# A nanobody against a polyketide cyclase / dehydrase and lipid transport protein

The target is the polyketide cyclase / dehydrase and lipid transport protein from Polynucleobacter.

Target sequence: MRLIKTNIQFQAKFLSLIRVPMIFMSLPVFSQNTQHGVRTFNWIDAMKEMLLRGFHTIHSGSPVFKILFTLMALILSPYSRADQSSSPYDLKVSIDRVGAGFSIEASYIASVSQCEAYTFLTDYEDVRMTPGLIESKVKKREGNKVTIERLIEERVLLFPLRMHSVLEYTEQLNQGLNFVQTKGDSKVYSGSWRLKTGDKGVQVRYQAFLEPNSSVPKGVIEYFMKNNMQKSFENIAQAMDKNRDTLSLACR

Starting nanobody, numbered sequentially along the chain: QVQLVESGGGLVQAGGSLRLSCVVSGSISSNNLMGWYRQAPGKQRELVAAIKYGGKTVYVDSVKGRFTISKDNAKKTVYLQMNSLKPEDTADYFCNLRWWSGTYLEVWGQGTQVTVSS

This is the structural model for those sequences.
Amino acid sequence: MRLIKTNIQFQAKFLSLIRVPMIFMSLPVFSQNTQHGVRTFNWIDAMKEMLLRGFHTIHSGSPVFKILFTLMALILSPYSRADQSSSPYDLKVSIDRVGAGFSIEASYIASVSQCEAYTFLTDYEDVRMTPGLIESKVKKREGNKVTIERLIEERVLLFPLRMHSVLEYTEQLNQGLNFVQTKGDSKVYSGSWRLKTGDKGVQVRYQAFLEPNSSVPKGVIEYFMKNNMQKSFENIAQAMDKNRDTLSLACR
Amino acid sequence: QVQLVESGGGLVQAGGSLRLSCVVSGSISSNNLMGWYRQAPGKQRELVAAIKYGGKTVYVDSVKGRFTISKDNAKKTVYLQMNSLKPEDTADYFCNLRWWSGTYLEVWGQGTQVTVSS
């Protein structure tokens, strides 16, 4: 039993160095936290504590830290290099530290109509074609406000990692969305999608502010967000284009 | 390596019914989009109906109320129930699958012929 528990902690520690940027690069999905007097186990918090203990117990020059950092860089290198300058979507991603969090901006051009892009972004239950999506459900609709709950599970080595979030979207028909996390693993997460028709197609703009609830150093979080968000947004843009025929039916 | 195999096409009288089946072989993510397309001689391939993982469906106007798309995730099969068939429905019918596996992927079936005689 102690050997099994030790292996779980080791695997979770290793995985926190790999997965934190992927969590932030998916459309904003963090574990829902049920605050009705019960605190659930939060894998994000466990990974934060394990990474912090790793930094505390291994100072600069430690072989374990060098191995973990090298493996992390090797695993993530292809993601950051593949898609930057020749994207057919004119994708631009910017991530800046602002106070205790990060300002995230992205834009791309999609060869769809403004209604088609909006239809894609408001398909809350199916538009998120990310690995590990278990559940994305609309919990409540009140006029232009939509509450969704998301669960992502990814298998890392032998163990599942689950993340929950509850988001409230405010819809502006064919113009965009505002969103805010009302429950979940981050301290603050909010932002917007904006759509504007131009000569080359529809410009899709994403802006968000994220304050993670994490002991991971912000420089590490920033590094992985920069390396992984480019690919995530390119994949969103590709999915929007590939599904144009089904999207256009909602726009006739 | 994912493949789609359609079946259930054939010759039918106007007003009749057919049920098309499309079986997926291989491993795909659960969050996928499956659909039926058709191509009449001399025309471009057009969307007929699609169904998302969550069960939401879309239909082209010319088949609404007559055709029903459904799926069985356990059997990895999508169905197109075609009722009240018209000669205008005569075409090759193709199954389409779009899913995520490290990148966005798409595959087509070889098609099954549907002929509706007047």
């Amino acid at each position: 039993m102690r050997l099994i528990k030790t292996n779980i902690q080791f695997q979770a520690k290793f995985l926190s160095l790999i997965r934190v940027p992927m969590i932030f690069m998916s459309l904003p999905v963090f574990s829902q936290n049920t605050q009705h007097g019960v605190r659930t186990f939060n894998w994000i918090d466990a990974m934060k504590e394990m990474l912090l203990r790793g930094f505390h117990t291994i100072h600069s020059g430690s072989p374990v830290f060098k191995i973990l950092f090298t493996l992390m860089a090797l695993i993530l290198s292809p993601y950051s290099r593949a898609d930057q300058s020749s994207s057919p979507y004119d994708l631009k991603v910017s991530i800046d530290r602002v106070g205790a969090g990060f300002s995230i901006e992205a834009s791309y051009i999609a060869s769809v109509s403004q209604c088609e892009a909006y239809t894609f972004l408001t398909d809350y239950e199916d538009v998120r074609m990310t690995p590990g999506l278990i559940e994305s459900k609309v919990k409540k609709r009140e006029g232009n406000k939509v509450t969704i709950e998301r669960l992502i599970e990814e298998r890392v080595l032998l163990f599942p990692l689950r993340m929950h979030s509850v988001l409230e979207y405010t819809e502006q028909l064919n113009q965009g969305l505002n969103f805010v996390q009302t429950k979940g693993d981050s301290k603050v997460y909010s932002g917007s999608w904006r759509l504007k028709t131009g000569d080359k197609g529809v410009q899709v703009r994403y802006q968000a502010f994220l304050e993670p609830n994490s002991s991971v150093p912000k420089g590490v979080i920033e590094y992985f967000m920069k390396n992984n968000m480019q690919k995530s947004f390119e994949n969103i843009a590709q999915a929007m284009d590939k599904n144009r025929d089904t999207l256009s039916l909602a726009c006739r | 390596q994912v493949q789609l195999v359609e079946s259930g096409g054939g010759l039918v009288q106007a007003g009749g019914s057919l049920r098309l089946s499309c079986v997926v072989s291989g491993s795909i993510s659960s969050n996928n989009l499956m659909g039926w397309y058709r191509q009449a001689p001399g025309k471009q391939r057009e969307l007929v109906a699609a169904i998302k993982y969550g069960g939401k469906t879309v239909y082209v106007d010319s088949v609404k109320g007559r055709f029903t798309i459904s799926k069985d995730n356990a059997k990895k099969t999508v169905y197109l129930q075609m009722n009240s068939l018209k000669p205008e429905d005569t075409a090759d019918y193709f199954c389409n699958l779009r899913w995520w596996s490290g990148t966005y992927l798409e595959v087509w079936g070889q098609g099954t012929q549907v002929t509706v005689s007047s």

All structures and binding effects here are model predictions, so experiments might show something different.

## In and around CDR2

Q: Binder K56 grazes target D123. Which better describes the K56L variant: a stronger binder than the parent (the best design so far), or a weaker one?

A: A weaker one, by prediction. L56 makes no lasting target contact. The swap probably forfeits a useful positive charge near an acidic patch.

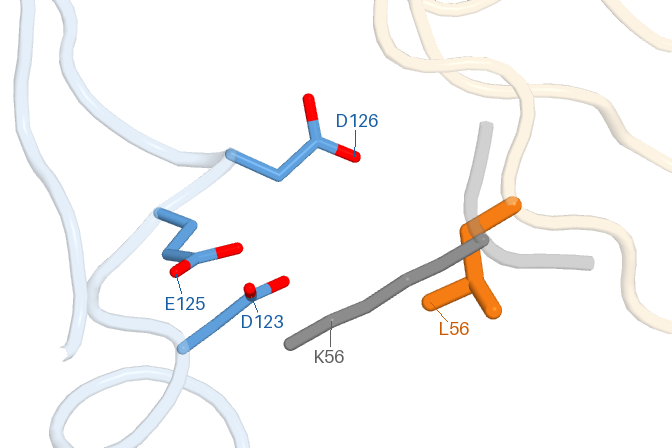
K56L beside target D123, E125 and D126, with the old side chain gray, the new one orange and target residues blue. These views use one predicted model apiece and draw its polar contacts as dashes; the discussion ignores those that don't recur across predictions.

Q: Binder G54 only brushes target D126. Good or bad for binding: G54R?

A: Neither; predicted binding is about the same, so the parent stays. The pose shifts and binder T103 gains a hydrogen bond to target N235, but R54 merely skims target E125 and I134 through K137. Its long side chain seems to find no firm partner.

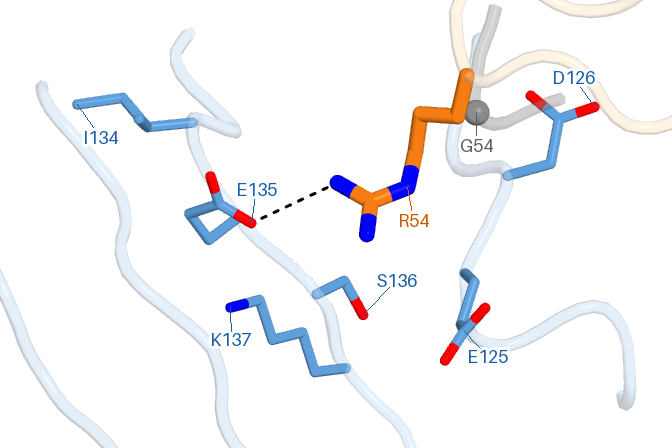
G54R with target E125, D126 and I134 through K137.

Q: Binder Y59 lightly touches target L249. Would you expect Y59K to loosen the binder's hold?

A: Yes, the modelled hold loosens. K59 still grazes L249, and packing against that target leucine passes from binder L47 to V60. Lysine may suit this hydrophobic neighbourhood less well, though the contacts offer no clear explanation.

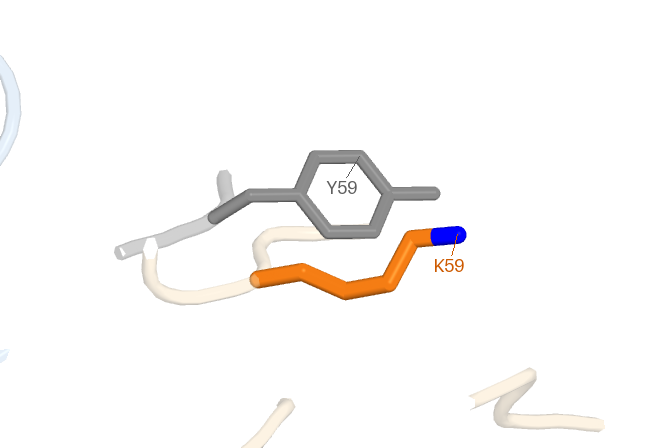
Y59K, with no target residue near enough to draw.

## The target's helices and acidic loop

Q: Binder E106, in CDR3, has no consistent target contact. If the E106W variant were built, would it bind better than the parent?

A: Probably not; it is predicted to fall short. W106 does pack against target K242, so the contacts leave the decline unexplained. An added contact need not be an improvement.

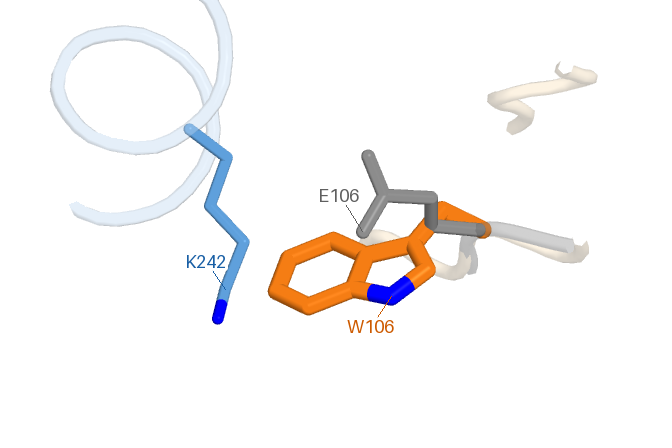
E106W with target K242.

Q: Binder G54 has no side chain and only glancing contact with target D126. Does G54S make this a weaker binder?

A: No, a stronger one in the prediction, and this variant becomes the parent. S54 hydrogen-bonds to D126 through both backbone and side chain. Binder Y53 gains a backbone bond to the same aspartate, and binder N31 bonds to the backbone of target V127. A small hydroxyl group seems to fit here, settling its neighbours against the target loop.

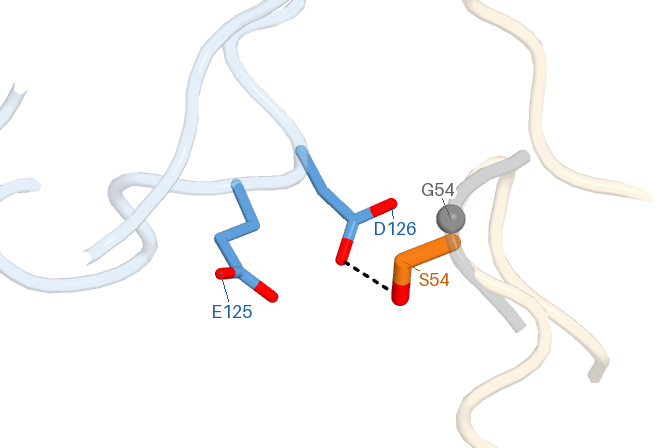
G54S with target E125 and D126.

Q: Binder K56 now forms salt bridges with target D123 and D126, while binder S101 brushes target Q35. Briefly, how does K56Y with S101Y change binding?

A: It sharply erodes predicted binding. Neither tyrosine finds a steady partner, and binder Y53 loses its bond to target D126. The lost salt bridges are a likely cause, consistent with K56L, but S101Y may share the blame.

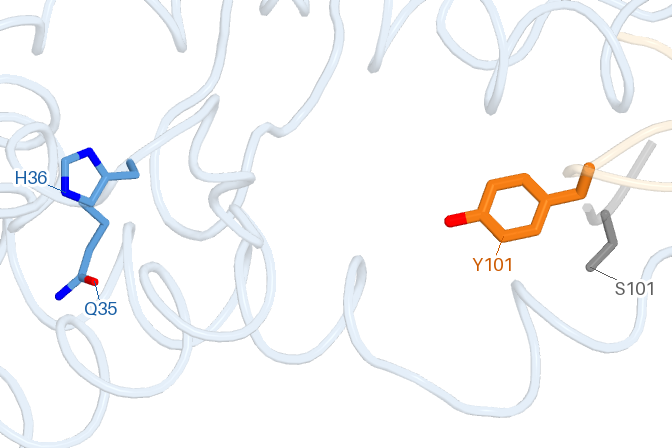
S101Y with target Q35 and H36.

Q: Binder R98, in CDR3, forms a salt bridge with target D245 and bonds to the backbone of target K242. Is the R98S variant a stronger binder than the parent, or a weaker one?

A: Neither; it is computed to bind about equally, and R98 stays. In a shifted pose, S98 hydrogen-bonds to target R128 and binder L33 rests against target T246. These contacts may offset the loss of the arginine's.

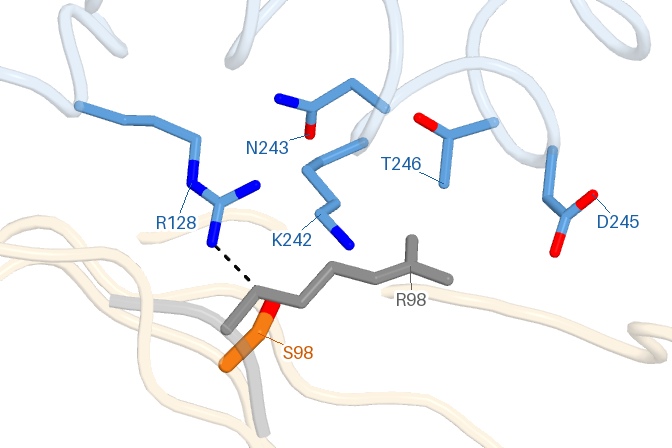
R98S with target R128, K242, N243, D245 and T246.

## Across the CDR loops

Q: Binder S30, in CDR1, grazes target L133, and the backbone of binder Y53 bonds to target D126. Good or bad for binding: S30R with Y53D?

A: Good, according to the prediction, and both swaps enter the parent. R30 brushes target L133 and I134, D53 keeps the backbone bond, and binder N31 adds a bond to the backbone of target T130. CDR1 may sit better, but neither swap can be credited separately.

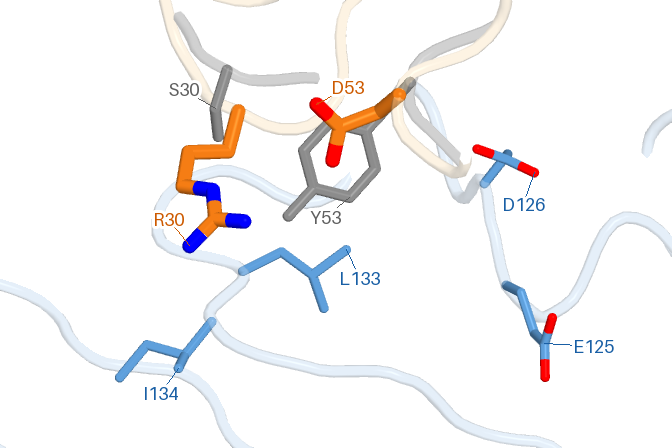
S30R and Y53D with target E125, D126, L133 and I134.

Q: Binder S54 hydrogen-bonds to target D126. Binder Y104 lies against target A239, K242 and N243, and bonds to N243. Would you expect S54N with Y104F to loosen the hold?

A: Yes, the modelled hold loosens greatly. N54 has no stable contact, and binder D53 also lets go of target D126. F104 still packs against target A239 and K242 but loses N243. Asparagine may fit poorly, and phenylalanine lacks tyrosine's hydroxyl; either could contribute.

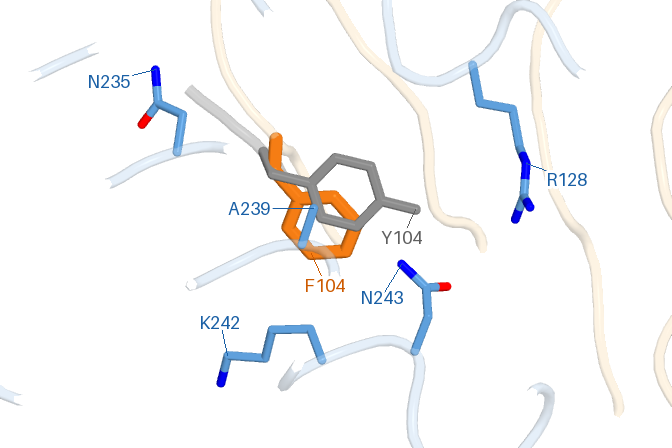
Y104F with target R128, N235, A239, K242 and N243.

Q: Binder K52 forms a salt bridge with target D123 and leans on target D126. Binder R98 bonds to target K242, N243 and D245. Would a variant built with K52S and R98Y beat the parent?

A: Probably not; it is predicted to fall far short. Its placement on the target is too uncertain to assign contacts. Removing salt bridges to both loop and helix may leave it poorly anchored.

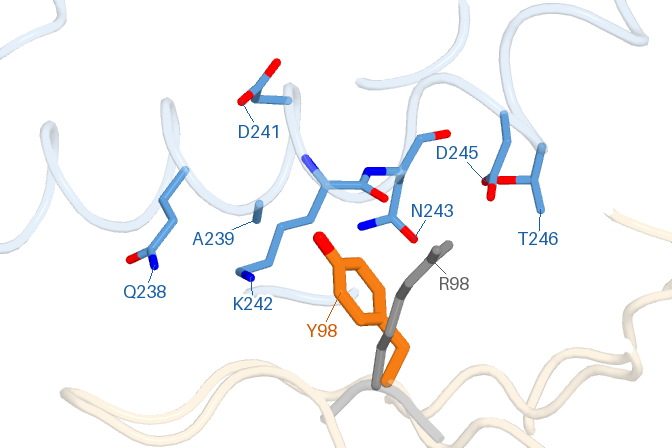
R98Y, with the variant laid onto the parent's pose, near target K242, N243 and D245.

Q: Binder S54 holds target D126 through both backbone and hydroxyl. Does S54A make this a weaker binder?

A: Yes, far weaker in the model. A54 keeps no steady contact, and the backbone bond from binder D53 to target D126 disappears. Alanine is serine without the hydroxyl, so that group probably supports the surrounding bonds; smallness alone is insufficient.

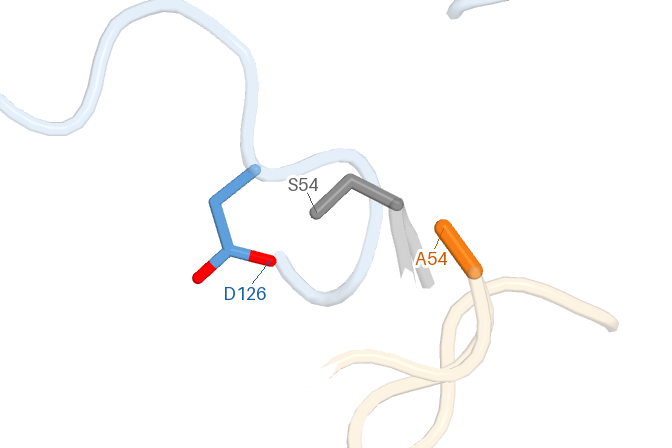
S54A with target D126.

Q: Binder N31 bonds to the backbone of target V127 and T130 and packs against target L133. Binder S101 has no regular partner. How does N31K with S101R change binding?

A: It severely erodes computed binding. K31 bonds to the backbone of target E125 instead, R101 remains unengaged, and binder W100 leaves target M129. Asparagine's short amide probably matches the loop backbone better than lysine does, though the swaps are not separated.

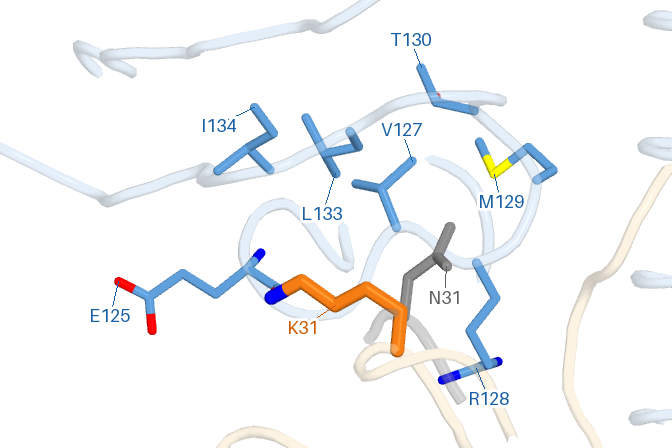
N31K with target E125, V127, M129, T130 and L133.

## CDR3 and CDR2 along the target surface

Q: Binder Y104 covers target A239, K242 and N243, with a hydrogen bond to N243. Which describes the Y104D variant: stronger than the parent, or weaker?

A: Weaker, as modelled. D104 only grazes target K242, the pose shifts, and binder N31 loses its bonds to target V127 and T130. A short carboxylate apparently cannot replace an aromatic ring along this helix, even beside a lysine.

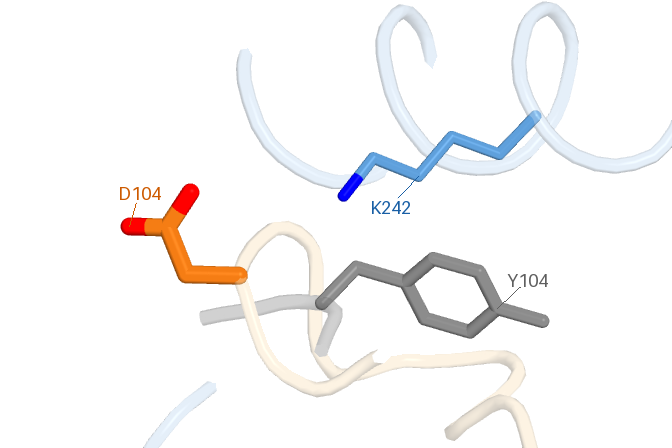
Y104D with target K242, the old binder laid onto the new pose.

Q: Binder R98 bonds to target K242, N243 and D245, while binder W100 nestles against target Q32, M129 and P131. Good or bad for binding: R98N with W100Y?

A: Very bad, by prediction. N98 merely brushes target R128 and N243. Y100 keeps target P131 and bonds to target N235, but binder N31 and Y37 lose hydrogen bonds. Since R98S is tolerated in an earlier parent, the smaller ring at 100 is a plausible culprit, though unproven.

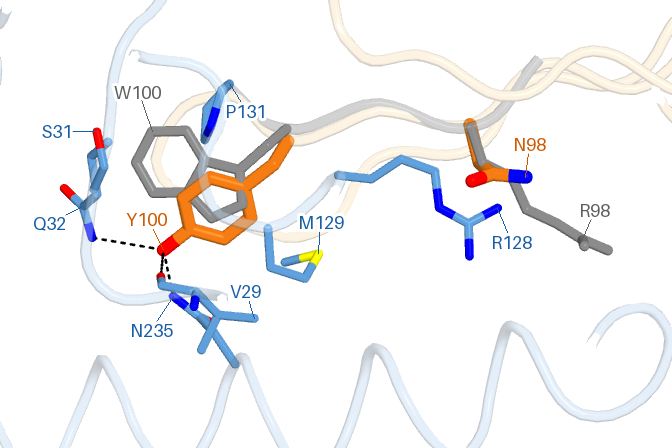
W100Y and R98N with target Q32, R128, M129, P131 and N235.

Q: Binder G102 just reaches target N235. Would you expect G102H to loosen the hold?

A: Yes, it is predicted to loosen. H102 skims target Q32, N33, P131 and N235, while binder T103 loses its bond to target N235 and binder W100 leaves target P131. Glycine's size or flexibility may help position its neighbours.

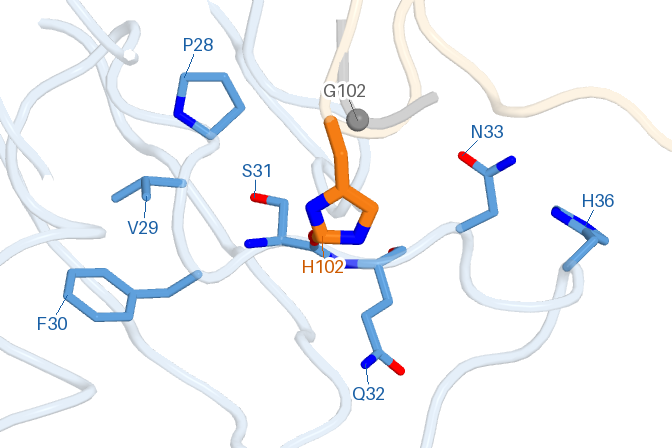
G102H with target P28 through N33, and H36.

Q: Binder D53 hydrogen-bonds to target D126 through its backbone. Assuming the D53K variant were built, would it bind better than the parent?

A: Most likely yes, the prediction says, and the swap is kept. K53 retains that bond, packs against target L133 and I134, and bonds to the I134 backbone. Binder R30 also settles against that isoleucine, although close to the like-charged target R162. Lysine's long hydrocarbon stem probably suits these nonpolar residues, and its charge may suit the nearby acids.

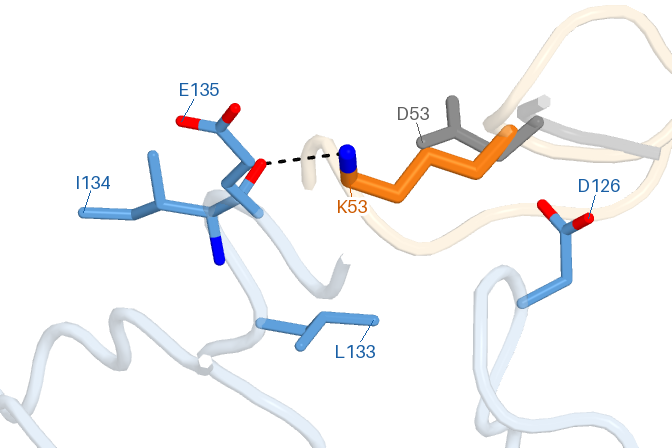
D53K with target D126, L133, I134 and E135.

## The whole interface

The best design carries S30R, Y53K (by way of D53) and G54S, and is predicted to bind far better than the starting nanobody, with a confidently modelled interface.

Final sequence: QVQLVESGGGLVQAGGSLRLSCVVSGSISRNNLMGWYRQAPGKQRELVAAIKKSGKTVYVDSVKGRFTISKDNAKKTVYLQMNSLKPEDTADYFCNLRWWSGTYLEVWGQGTQVTVSS

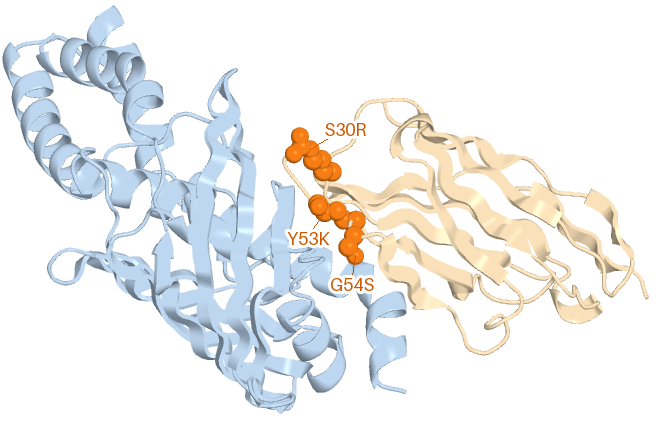
The final complex, with the target pale blue, the binder pale orange and side chains that differ from the start as orange spheres.

Along the target stretch from D123 to I134, the predictions favor well-placed hydrogen bonds supported by positive charge. That means serine at binder position 54 for target D126, asparagine at 31 for the loop backbone, and lysine at 53 for target L133 and I134. Binder K52 and K56 supply salt bridges to the acidic patch.

Toward the target helices, they favor large aromatics at binder positions 100 and 104, with glycine at 102. Binder L47 and V58 cover target T246 and L249, while binder Y37 and R98 engage target D245, although serine at 98 is tolerated in a shifted pose.

They disfavor removing the hydroxyl at binder position 54, the charge at 56 or the ring at 104, placing lysine at 59, and adding bulky rings at 102 or 106.